# Side-chain swaps in a minibinder against a DUF695 domain-containing protein

The binder covers a patch of β-strands and neighbouring loops on its target, a DUF695 domain-containing protein. The strands present aromatic and aliphatic side chains, while the loops offer prolines, charged groups and exposed backbone.

Target sequence: MSDELPSGWDAWSEEPTRLVLVYRPDVFDAGEFPAPCLPTLYVTKGSRDRRPGRPDPDADDPWHVTLYLEPEIEGVTAVYDDRDAALGGALDLARDFAAGEFDYRSWYQVPRPAYLDRLDELTGRGT

The starting design is a helical minibinder of 65 residues that meets this surface mainly through its second and third helices.

Starting sequence: PSEREVGEEYVREFEREVAERGEESPAEVWWDLFERLQRELGPSERAFKIYMYVRITVMDLYFLQ

The two are predicted to dock like this:
């Protein structure tokens, strides 16, 4: 994984077959707990499902990059042939998200105005 | 207690609530749990680590496909 993440993103975990990035630009600068549901990027080889009994991924399995807001809100999904391509895609997606490039309000079926207003502030969409 | 130990307590609460509510969406249980976490833990790096442990565990068990 590149040591340089886009603004506001941290690496939460780095495993051989899974990377989790979290968007937390405000947690320490503002001194407040972040928006209720921090955006996360999952970069996973093979099945994203980690339930018991799921076999380990094969060498040939593709890599998935998925952006989540709330656990049930899957915003963007892309599939790549190898880890390096998936990492590049994840960094591009993370940068675009932090730059306010996604209309994430359209992903919601239930109003979350406090959360989404805060996310607009963090990503610059409300400017 | 460690962030993991505290987080495991919240995960058990999540599991209990999902089982108790039957056919309700785990997403609604997650919002309720998150509001509780935010209220009980307040802002801190410790709270963030607990939140992430709970979120990743819940994602692994109930949401990832």
């Amino acid at each position: 994984m590149s040591d340089e993440l886009p603004s506001g993103w941290d690496a939460w975990s780095e495993e051989p077959t899974r990377l989790v990035l979290v968007y937390r630009p405000d947690v320490f600068d503002a001194g407040e707990f972040p928006a209720p549901c921090l955006p996360t990027l999952y970069v996973t080889k093979g099945s994203r499902d980690r339930r018991p009994g799921r076999p380990d991924p094969d060498a040939d399995d593709p890599w998935h990059v998925t952006l989540y807001l709330e656990p049930e809100i899957e915003g963007v999904t892309a599939v790549y042939d190898d880890r390096d391509a998936a990492l590049g895609g994840a960094l591009d997606l993370a940068r675009d998200f932090a730059a306010g490039e996604f209309d994430y309000r359209s992903w919601y079926q239930v109003p979350r105005p406090a959360y989404l207003d805060r996310l607009d502030e963090l990503t610059g969409r409300g400017t | 207690p460690s962030e993991r130990e505290v987080g495991e307590e919240y995960v058990r609460e999540f599991e209990r609530e999902v089982a108790e509510r039957g056919e309700e969406s785990p997403a609604e249980v997650w919002w309720d749990l998150f509001e509780r976490l935010q209220r009980e833990l307040g802002p801190s790096e410790r709270a963030f680590k607990i939140y992430m442990y709970v979120r990743i565990t819940v994602m692994d068990l109930y949401f990832l496909q």

All structures and changes in binding described here are computed rather than measured.

## Trial 1

F34L+D60L is flagged for a predicted loss of affinity relative to the start. Binder position 34 keeps target P36 but loses F33, while L60 trades a salt bridge with target R18 for simple packing. The binder also shifts, so the cause is hard to assign. The start remains the running best.

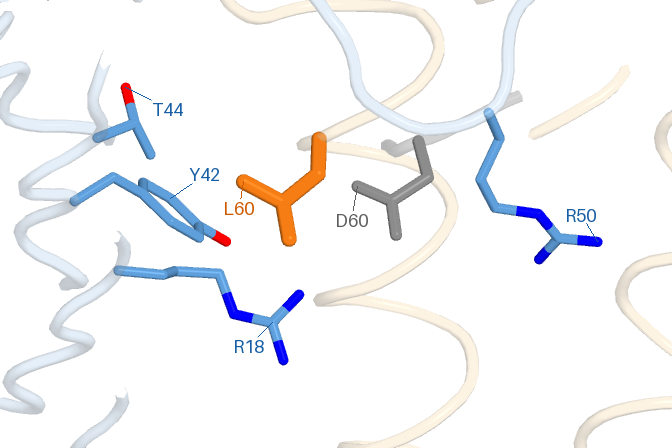
D60L beside target R18, Y42 and R50, with the old side chain gray, the new one orange and target residues blue. Each close-up shows one of several predicted models, with close polar atoms joined by dashes; the text follows the consensus of the predictions, so the two can differ.

## Trial 2

F34S gives a better predicted binder and is carried forward. Serine on helix 2 retains target P36 and releases F33, while binder W30 and Q38 gain hydrogen bonds to the backbone of that loop. Removing the bulky ring may let these neighbours settle against it.

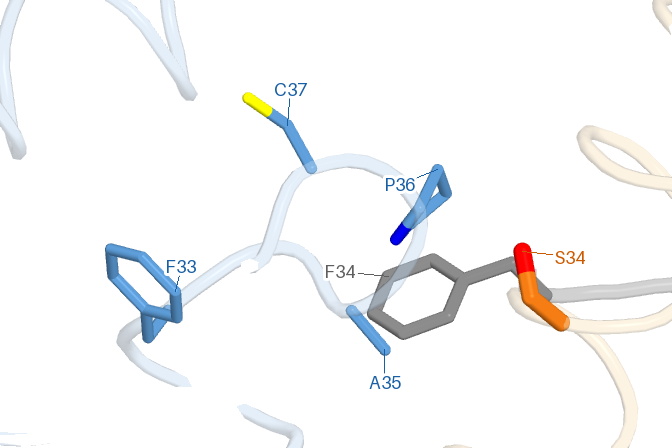
F34S beside target F33, A35, P36 and C37.

## Trial 3

M52F+D60W+L61E reads as a large predicted loss in affinity and is dropped. Binder F52 still touches target W12 and V22, and E61 pairs with target R51. W60 lies against target R18, R51 and P52 but cannot form aspartate's salt bridge. That loss may contribute, although no swap is isolated.

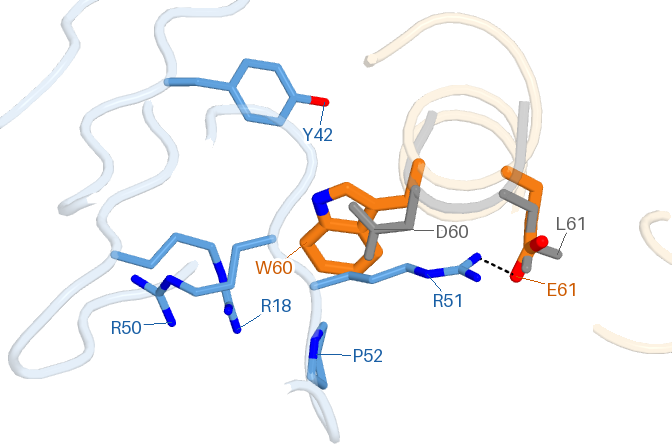
D60W+L61E near target R18, R50, R51 and P52.

## Trial 4

For the M59F variant, computed affinity declines. Methionine reaches target Y42, Y68 and P71, whereas phenylalanine leaves both tyrosines and rests against E70 and P71. A flexible chain seems to fit here better than a rigid ring, and M59 stays.

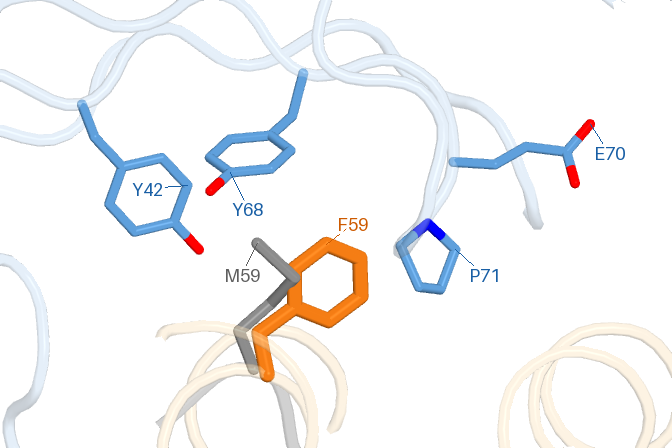
M59F among target Y42, Y68, E70 and P71.

## Trial 5

F48L registers as about neutral for predicted affinity and is not retained. Leucine keeps target W12 and F28 and adds P25, but loses V22, R24 and L38. This largely hydrophobic patch appears to tolerate a smaller nonpolar side chain.

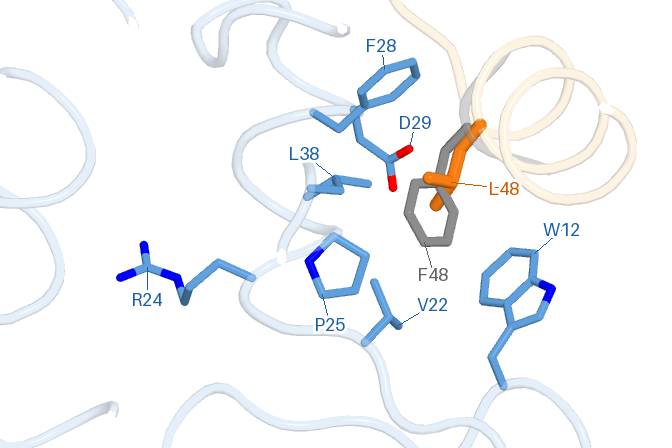
F48L near target W12, V22, P25, F28 and L38.

## Trial 6

E45D+Y51D yields a much worse predicted binder and is discarded. Binder D45 loses the salt bridge to target R24. D51 keeps a hydrogen bond to the backbone of target A35 but no longer covers L38. A carboxylate beside this nonpolar surface is plausibly costly, though either swap could contribute.

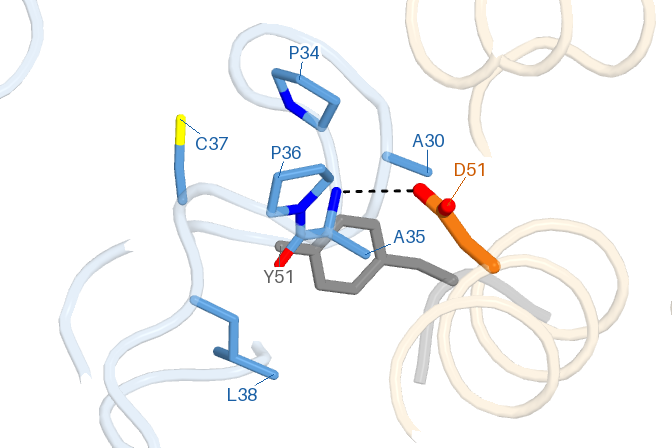
Y51D beside target A35, P36 and L38.

## Trial 7

The prediction for D60T is a loss in affinity, so D60 stays. Threonine forms a hydrogen bond with target R18 and touches R50, but the salt bridge disappears. A neutral hydroxyl seems a poor substitute for negative charge among these arginines.

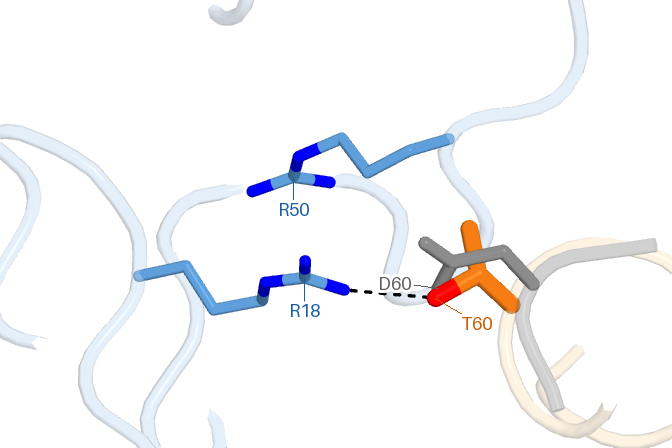
D60T with target R18 and R50.

## Trial 8

For Q38S+Y51W, modelled affinity falls, and neither swap is kept. Binder Q38 bonds to the backbone of target D29, F33 and A35, a loop that serine scarcely reaches. W51 contacts target A35 and P36 but lacks tyrosine's backbone hydrogen bond and its contact with L38. Either change could account for the decline.

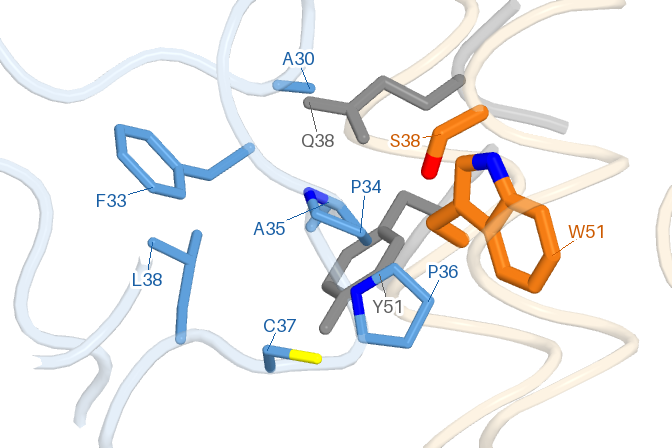
Q38S+Y51W along target F33, A35, P36 and L38.

## Trial 9

E45D+I56V is flagged for a predicted affinity gain and becomes the running best. The contacts do not explain it. Binder D45 gives up the salt bridge with target R24 and approaches the like-charged D29, while position 56 only grazes the target with either side chain.

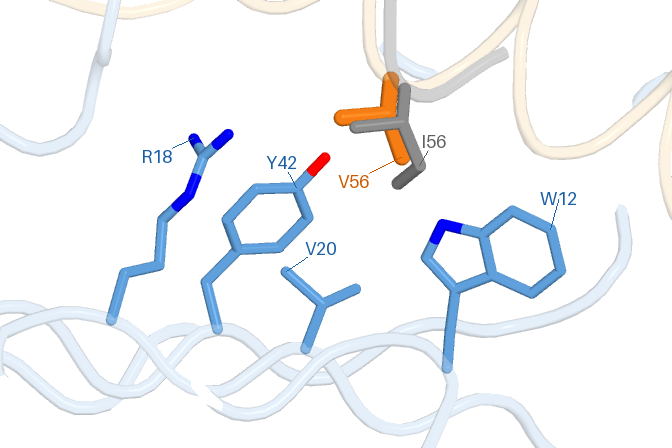
I56V near target W12, R18, V20 and Y42.

## Trial 10

A27N+W30Y+L64I produces a better predicted binder, and all three swaps are kept. Binder N27 adds hydrogen bonds to target E70 and the backbone of E72. Y30 exchanges target P36 for C37 while holding P71, and I64, in the binder's tail, loses only target Y68. Nearby, binder E28 pairs with target R112, and binder W31 reaches target Y115. The new polar contacts may help, but this trial cannot divide the credit.

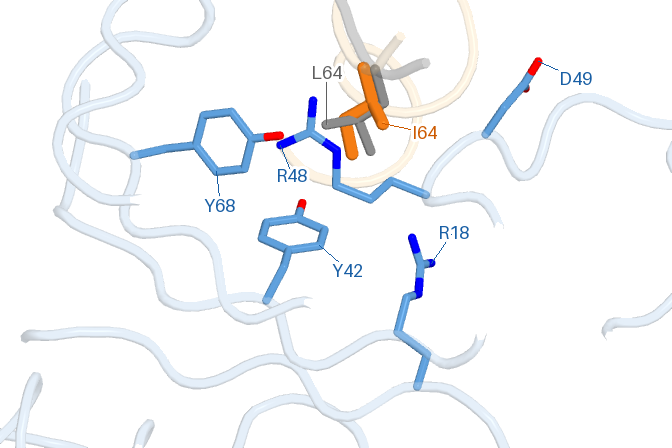
L64I near target Y42, R48, D49 and Y68.

## Trial 11

Y51M reads as a predicted loss in affinity and is set aside. In the running best, this helix 3 tyrosine lies against target P36 and L38 and bonds to the backbone of both. Methionine touches only target A35, suggesting that hydrophobicity alone is insufficient here.

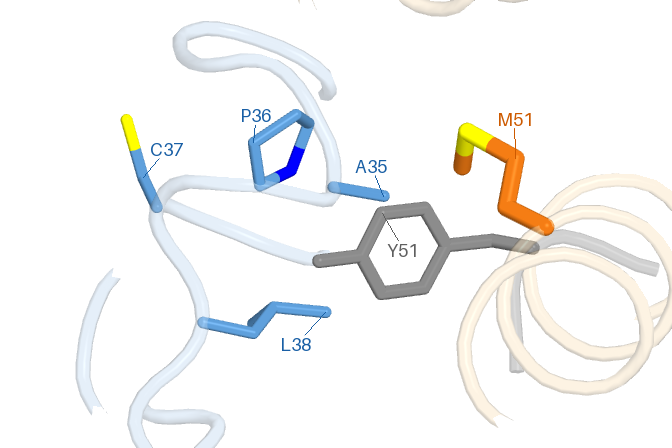
Y51M beside target A35, P36, C37 and L38.

## Trial 12

For S34G+Y51V+Q65E, expected affinity drops, leaving the running best unchanged. Binder G34 and V51 lack the hydroxyls of their predecessors, and their hydrogen bonds to the target backbone around P36 and L38 vanish. Terminal position 65 remains peripheral, so the first two swaps are likelier causes.

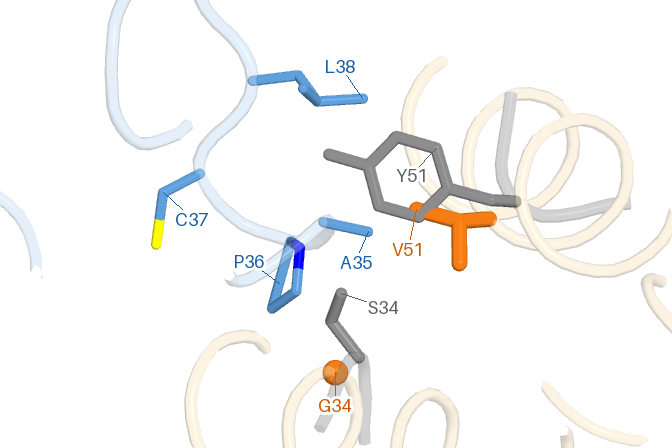
Y51V+S34G beside target A35, P36, C37 and L38.

## Trial 13

N27Q+D60H is flagged for a large predicted affinity loss and is dropped. Binder Q27 preserves asparagine's contacts. H60 gains target Y42 and a hydrogen bond to the backbone of R48, but forfeits the R18 salt bridge. Lost charge is again a plausible cause, although binder E28 also parts from target R112.

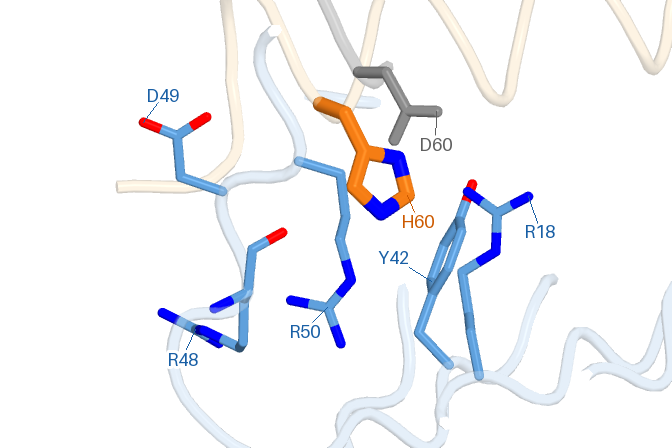
D60H among target R18, Y42, R48 and R50.

## Trial 14

N27A makes a worse predicted binder, so N27 stays. Alanine still touches target E72 but cannot bond to its backbone or to E70. This lone reversal suggests that asparagine's hydrogen bonds contribute to the gain in trial 10.

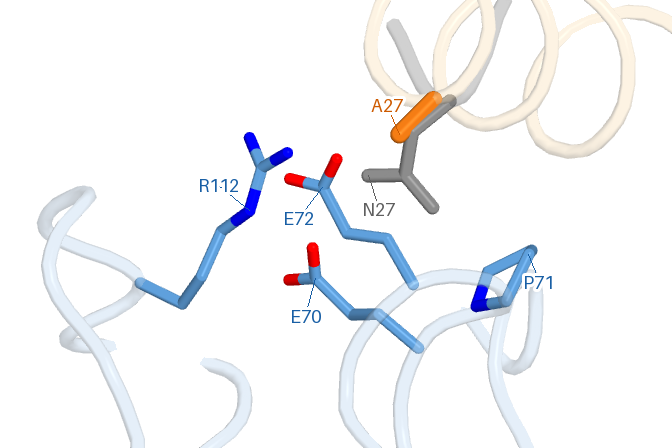
N27A near target E70, P71, E72 and R112.

## Trial 15

The prediction for N27L is weaker binding, and it is not adopted. Leucine rests against target P71 and E72 without asparagine's hydrogen bonds. Added nonpolar contact apparently cannot replace them on this acidic loop.

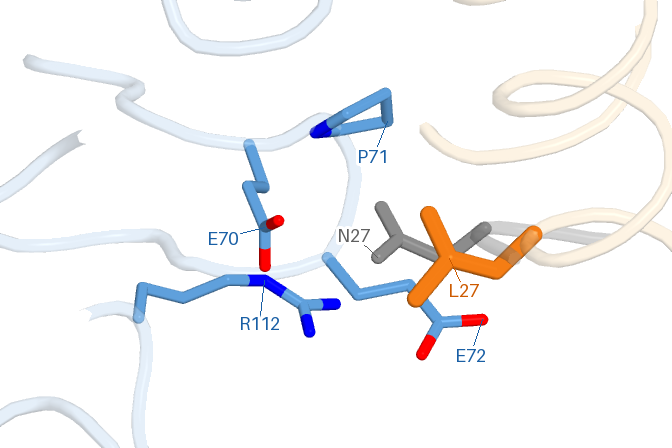
N27L near target E70, P71, E72 and R112.

## Trial 16

For N27Y+F48W+R55M, computed affinity falls sharply, and the set is discarded. Binder Y27 bonds to target E70 and R112, while W48 loses target W12 and F28. M55 merely touches target C37, where arginine bonds to T40 and the backbone of L38 and L69. Losing that network may matter, but its effect is not isolated.

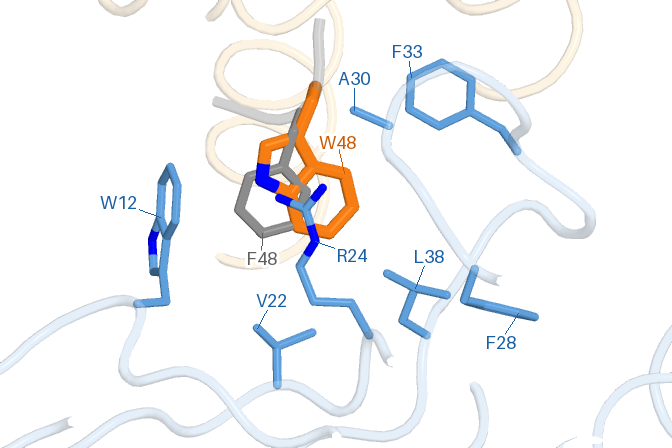
F48W among target W12, V22, R24, F28 and L38.

## Trial 17

E13R+D45E registers little predicted change in affinity and is not carried forward. Binder position 13, on helix 1, makes no lasting target contact either way. E45 restores the salt bridge to target R24, which suggests that this pairing adds little.

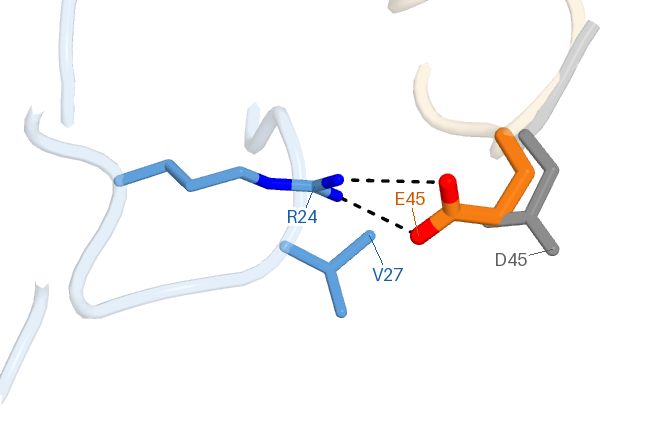
D45E beside target R24 and V27.

## The final design

The overall best is the design from trial 10, carrying A27N+W30Y+F34S+E45D+I56V+L64I. It is predicted to bind far better than the start, and its interface is modelled with confidence.

Final sequence: PSEREVGEEYVREFEREVAERGEESPNEVYWDLSERLQRELGPSDRAFKIYMYVRVTVMDLYFIQ

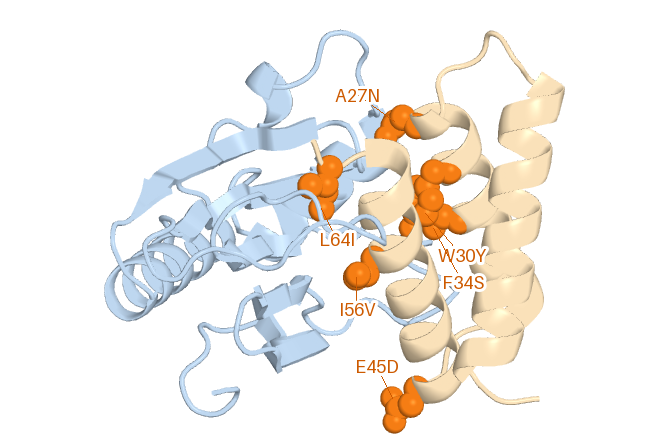
The final complex, with the target pale blue, the binder pale orange and side chains that differ from the start as orange spheres.

## What the target wants from a binder

On binder helix 2, the predictions favor compact polar side chains facing the target's loops: asparagine at 27 for target E70 and E72, and serine at 34 for target P36. Binder Y30 and W31 supply aromatic packing between them.

On helix 3, they favor tyrosine at 51, which combines packing with backbone hydrogen bonds, flexible methionine at 59, and aspartate at 60 opposite target R18. Arginine at 55 appears worth preserving, though it is changed only alongside other swaps. Nonpolar side chains at 48 and 52 cover target W12 and its surroundings, with leucine tolerated at 48.

The predictions disfavor alanine or leucine at 27 and phenylalanine at 34 or 59. Every variant replacing binder Y51 or D60 fares worse. Salt bridges appear unequal in value: the one to target R18 seems important, whereas the one to target R24 seems dispensable.